Q: The target is a Cyanovirin-N domain-containing protein from Moorena.

Target sequence: MLNKLSILSVATIASITINQGLAYAGFGDGGSTGWNAVSSNSQSSCANKALEKMTTFVNNGDVQFVPGWKSRFKIGNTVILNVLCSPDGNYVTVSVFCINDCSSRTIGLRKRIDGAMNW

Starting binder: MKLIWFPKDVLDKDNKLKPGYEFFVIPDDGEEAYAFTVLKEEASKEEAILKALDEMKDNPEIAEKVLKAVLKLAKNKLLDKKGANVVEID

Computed backbone of the complex, before any changes:
Amino acid sequence: MLNKLSILSVATIASITINQGLAYAGFGDGGSTGWNAVSSNSQSSCANKALEKMTTFVNNGDVQFVPGWKSRFKIGNTVILNVLCSPDGNYVTVSVFCINDCSSRTIGLRKRIDGAMNW
Amino acid sequence: MKLIWFPKDVLDKDNKLKPGYEFFVIPDDGEEAYAFTVLKEEASKEEAILKALDEMKDNPEIAEKVLKAVLKLAKNKLLDKKGANVVEID
């Protein structure tokens, strides 16, 4: 039971983790846009406005809303897209992670979503 | 679960862009995913990482694993690899 190992078992966990890390490390693609200045004055207001802008992309089938997430979306099982607001709510950024290489369609979608993050 | 990160300029508390990282936490089936940012200058500081993990406060077991993983990666200077990076956390 790896998640509940004691401190005395740390050396064994470290060996397994190093081997598993070597086996699973080094793949994935992604990136983010810069931060867009917006007028929200709070992080929650920014998040709500970003979600409003994202509704079009969800309704068009460009991204899927993930239950329990306000600002995080997926495309199939291989892409996560995040719309993140700064703590004061006056900046927003769009990022994407792809399990494999991000397609040109995915990169284009990130750019289109970034273009929608203005208010 | 997977911890994923890539370099990203991050706004500090004064809204100045500084080097940093964006992290994604991809849990095993049926669990919530998380995302957070950390300034590069704070990535080795336990208090700063704990603050960045505030969204995960309802999942303290996962938050503890993520905290330890980020600190280990930062202390071993593994966060500065170019592009997106993935490790498995167990």

A: All structures and binding effects discussed here are computed predictions, not laboratory measurements.

Q: With L11F, does the binder become less sticky toward the target?

A: No, it is predicted to become far stickier, and this candidate becomes the incumbent. The starting binder has no reliable modelled placement, so leucine's contacts are unknown. F11, on the binder's first strand, nestles against target W35, S86, P87 and Y91. Its ring plausibly anchors the binder among these aromatic and proline surfaces.

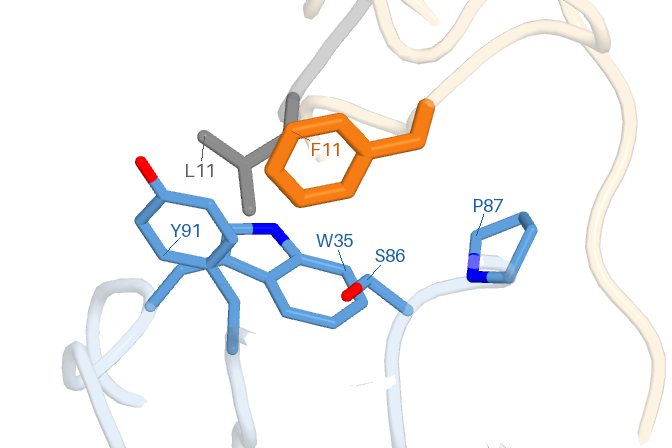
L11F, with the old side chain gray, the new one orange, and target W35, S86, P87 and Y91 blue. Here and below, any dashes link polar atoms that lie close in one sampled model; the text goes by what most predictions agree on, which may be fewer bonds.

Q: Does A35T improve binding, or is it a liability?

A: It's a predicted liability, so the incumbent stays. On the third strand, threonine keeps alanine's contacts with target R72 and N82 and adds a hydrogen bond to N82. Elsewhere, binder F6 gains target F97, while binder A84 loses target G28 and F97. Those losses may outweigh the gains.

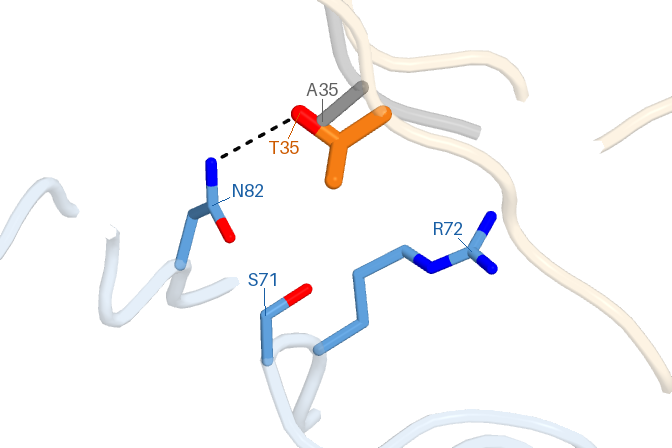
A35T beside target S71, R72 and N82.

Q: Is binding diminished in the N15K candidate?

A: Yes, predicted binding is diminished, and asparagine stays. Both side chains touch target D88 from the second strand, and lysine adds a salt bridge. However, the binder shifts, and its K8 trades contact with target W35 for a hydrogen bond to target S95. The charge pair may not repay that rearrangement.

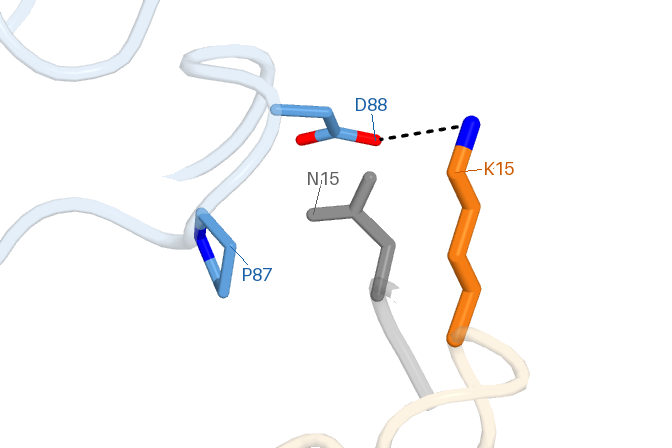
N15K beside target P87 and D88.

Q: Does V86I make the binder less sticky?

A: No, it is modelled as stickier, and the change is kept. On the fourth strand, valine touches target F97 and makes backbone hydrogen bonds with target A25 and G26. Isoleucine loses those bonds but reaches target F27 as well as F97, suggesting that its extra carbon covers the aromatic patch better.

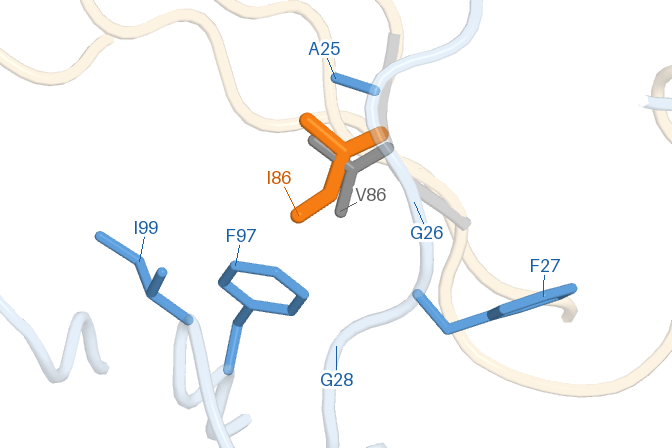
V86I among target A25, G26, F27, G28, F97 and I99.

Q: Is E31V an improvement or a liability?

A: Neither; it is predicted to be neutral and is set aside. This loop glutamate only grazes target V66, P67 and K74, and valine grazes just the first two, so there seems little to gain or lose.

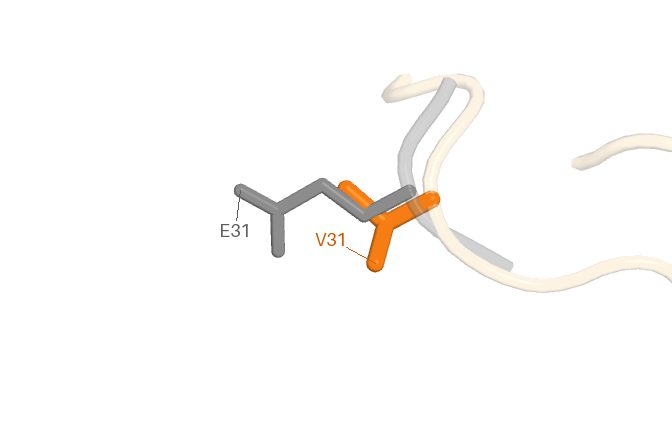
E31V, with no target residue near enough to be drawn.

Q: Is binding diminished with K75I+V87M?

A: Yes, computed binding is diminished, and neither change is kept. Binder position 75, in the second helix, has no lasting target contact with either side chain. On the fourth strand, valine rests on target L22 and Y24, which methionine loses. That could explain the drop, but the changes are not tested separately.

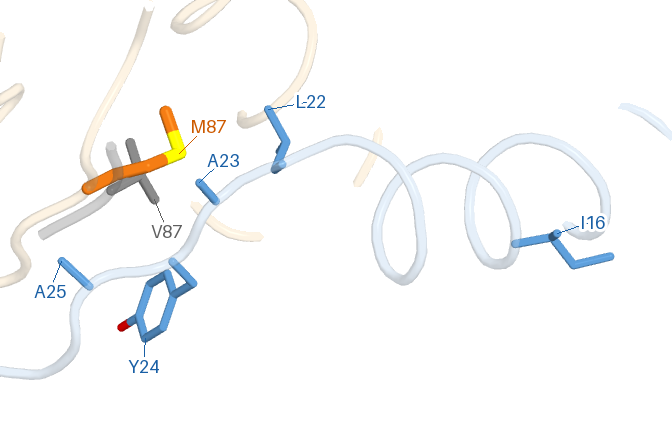
V87M near target I16, L22, A23, Y24 and A25.

Q: With F24A, does the binder become less sticky?

A: No, it is expected to be stickier, and becomes the incumbent. On the second strand, phenylalanine touches target I80, N82 and F97, whereas alanine keeps only F97. The binder resettles: its K2 reaches target I99, its F6 exchanges target S95 for G30 and F97, and its A84 leaves F97. Removing the bulky ring may let the surrounding surface fit better.

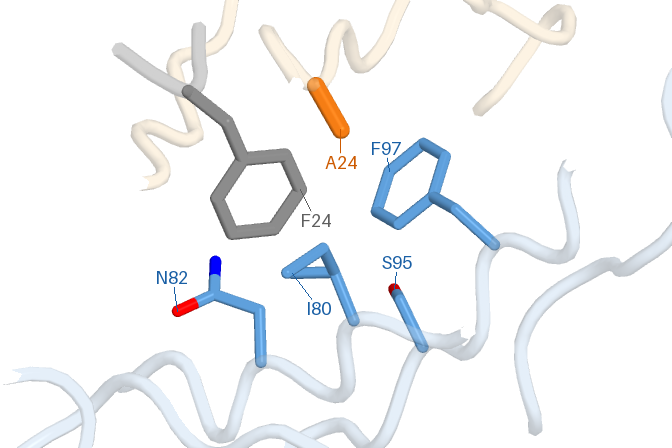
F24A facing target I80, N82, S95 and F97.

Q: Does V10M help binding or hurt it?

A: Neither, according to the prediction, so valine stays. Methionine turns a glancing first-strand contact with target W35 into a fuller one. Binder A84 gains target D29, and binder I86 gains a backbone hydrogen bond with target G26, but binder A35 loses target N82. These effects may cancel.

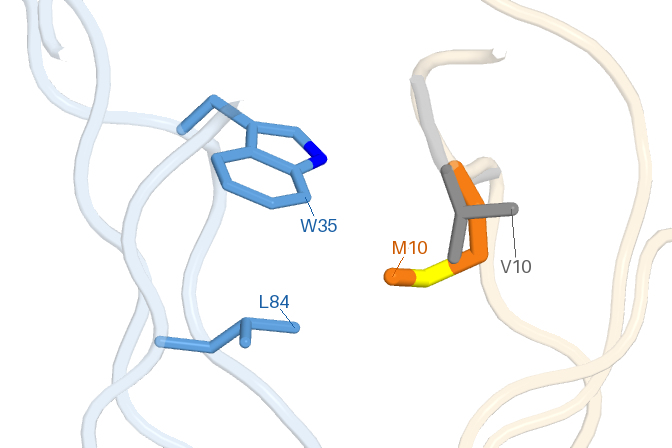
V10M near target W35 and L84.

Q: Is binding diminished in the K2R candidate?

A: No, predicted binding is about the same, and the incumbent stands. Both side chains lie against target I99 from the first strand, probably using the nonpolar stem they have in common.

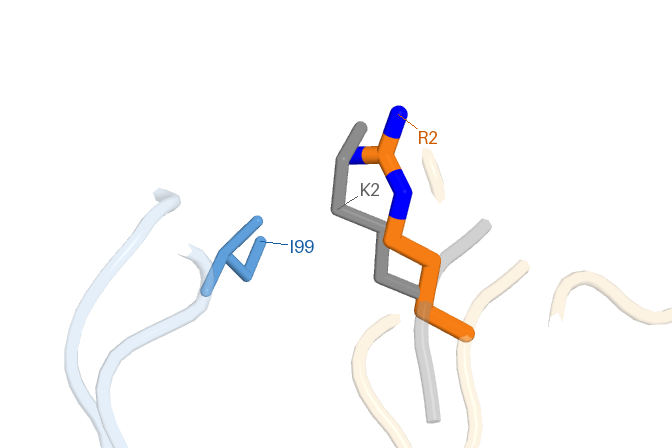
K2R beside target I99.

Q: Does E55D+G83T leave the binder less sticky?

A: No, it is modelled as about equally sticky, and neither loop change is adopted. Aspartate preserves glutamate's contact with target W69 and its salt bridge to target R72. Threonine, like glycine, only brushes target F27.

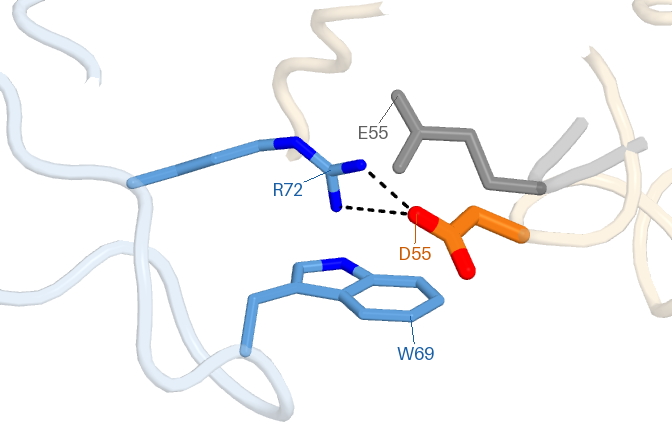
E55D beside target W69 and R72.

Q: Does E55V improve binding, or is it a liability?

A: Neither; its computed effect is neutral, and glutamate stays. Valine gives up the salt bridge to target R72 and most of the contact with target W69. That suggests these loop interactions contribute little overall, perhaps because water competes for the charges.

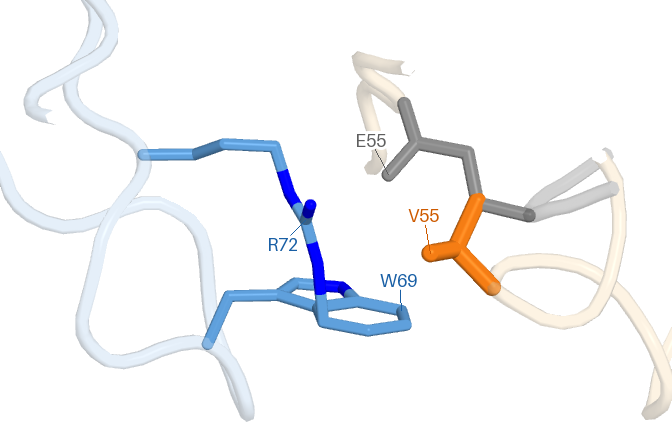
E55V near target W69 and R72.

Q: Is binding diminished with E22I+A35T?

A: No, predicted binding is enhanced, and both changes join the incumbent. On the second strand, isoleucine keeps glutamate's contact with target F97 but drops its hydrogen bonds to target N82 and S95. Threonine still touches target R72 and N82 and again hydrogen-bonds to N82, while binder K8 loses a hydrogen bond to target S32.

Threonine may take over as the partner of target N82 while isoleucine removes a charge from beside an aromatic ring. Still, A35T alone fares worse in an earlier background, and E22I is never isolated, so the credit belongs to the pair.

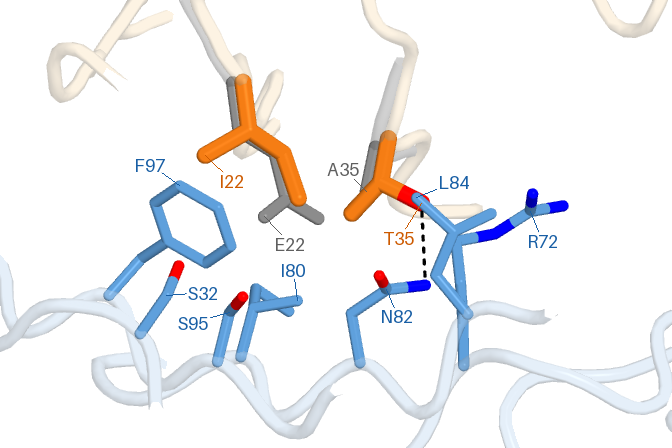
E22I+A35T with target S32, R72, I80, N82, L84, S95 and F97.

Q: With I89V, is the binder less sticky?

A: No, it is predicted to be about as sticky, and isoleucine remains. This fourth-strand position looks peripheral: isoleucine skims target G21, and valine skims target L22.

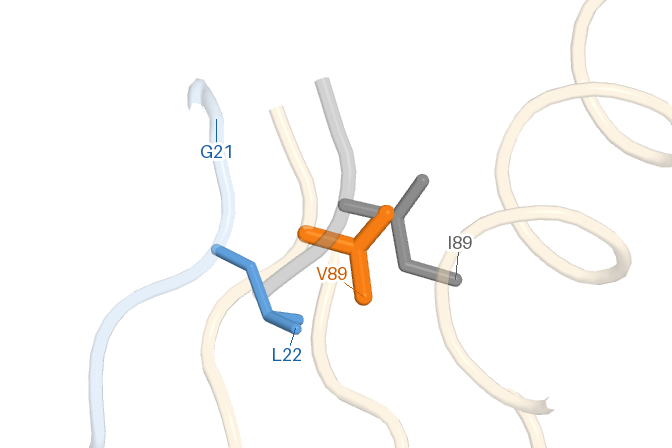
I89V near target G21 and L22.

Q: Is I22T a benefit or a liability?

A: Neither; it is modelled as neutral, so the incumbent holds. Threonine maintains isoleucine's contact with target F97. This second-strand site apparently accepts either uncharged, branched side chain, even the smaller and more polar one.

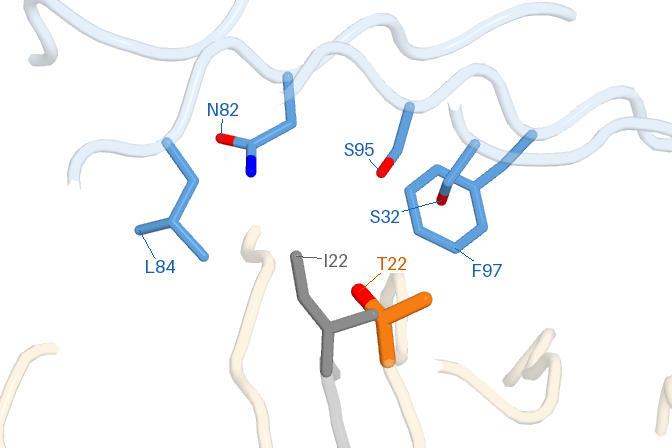
I22T among target S32, N82, L84, S95 and F97.

Q: Does I4F diminish binding?

A: Yes, it diminishes predicted binding and is dropped. On the first strand, isoleucine meets target G28 and F97, while phenylalanine leaves G28 and spreads over target F97, C98 and I99. Binder L73 and I86 gain target L22 and A25, respectively, but binder L17 loses target W35. The larger ring may disturb the fit despite the added contacts.

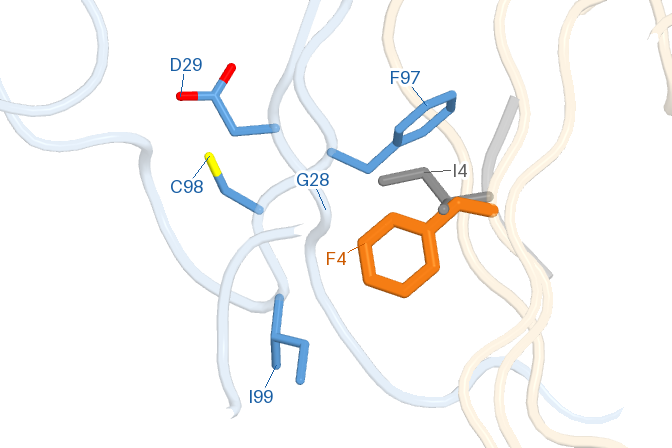
I4F beside target G28, D29, F97, C98 and I99.

Q: Does G83N make the binder less sticky?

A: No, its expected stickiness is about equal, and glycine stays. Asparagine settles against target F27, which the loop glycine hardly reaches, and binder K72 gains target Q20. The contacts don't explain why no benefit follows.

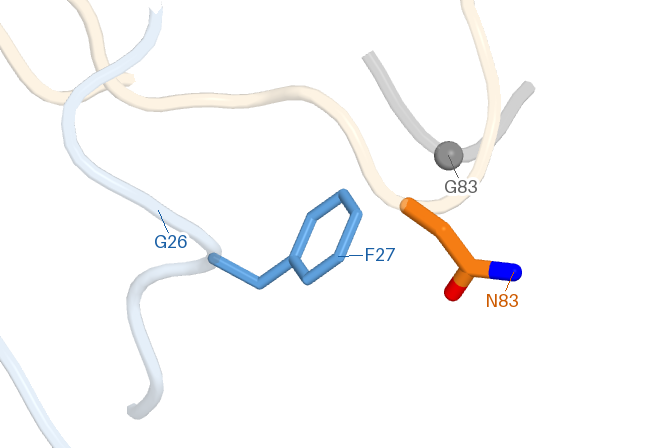
G83N near target G26 and F27.

Q: Which design is best overall?

A: The incumbent carrying L11F+E22I+F24A+A35T+V86I. It is predicted to bind far better than the start, with a confidently modelled interface.

Its sequence: MKLIWFPKDVFDKDNKLKPGYIFAVIPDDGEEAYTFTVLKEEASKEEAILKALDEMKDNPEIAEKVLKAVLKLAKNKLLDKKGANIVEID

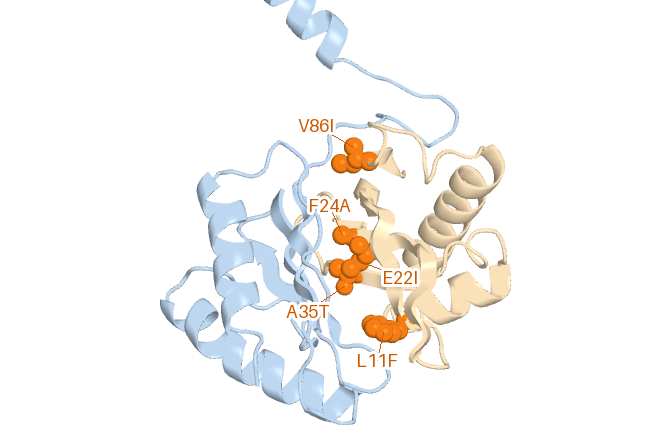
The final complex, with the target pale blue, the binder pale orange, and side chains that differ from the start as orange spheres.

Q: What does this target want from a binder?

A: The predictions favor an aromatic ring at binder position 11, against target W35, P87 and Y91. Around target I80, F97 and I99, they favor nonpolar side chains of suitable size: isoleucine at binder positions 4 and 86 and a small alanine at 24, alongside binder F6 and I26. They also favor an uncharged, branched residue at binder position 22 together with T35, which hydrogen-bonds to target N82. Along the fourth strand, binder V87 rests on target L22, and binder E88 pairs its backbone with target A23.

They argue against phenylalanine at binder positions 4 or 24, lysine at 15, K75I+V87M, and A35T on its own, at least in the background tested. The changes tried at binder positions 2, 10, 31, 55, 83 and 89 matter little. Across these candidates, predicted binding seems to depend more on overall fit than on adding a salt bridge or hydrogen bond.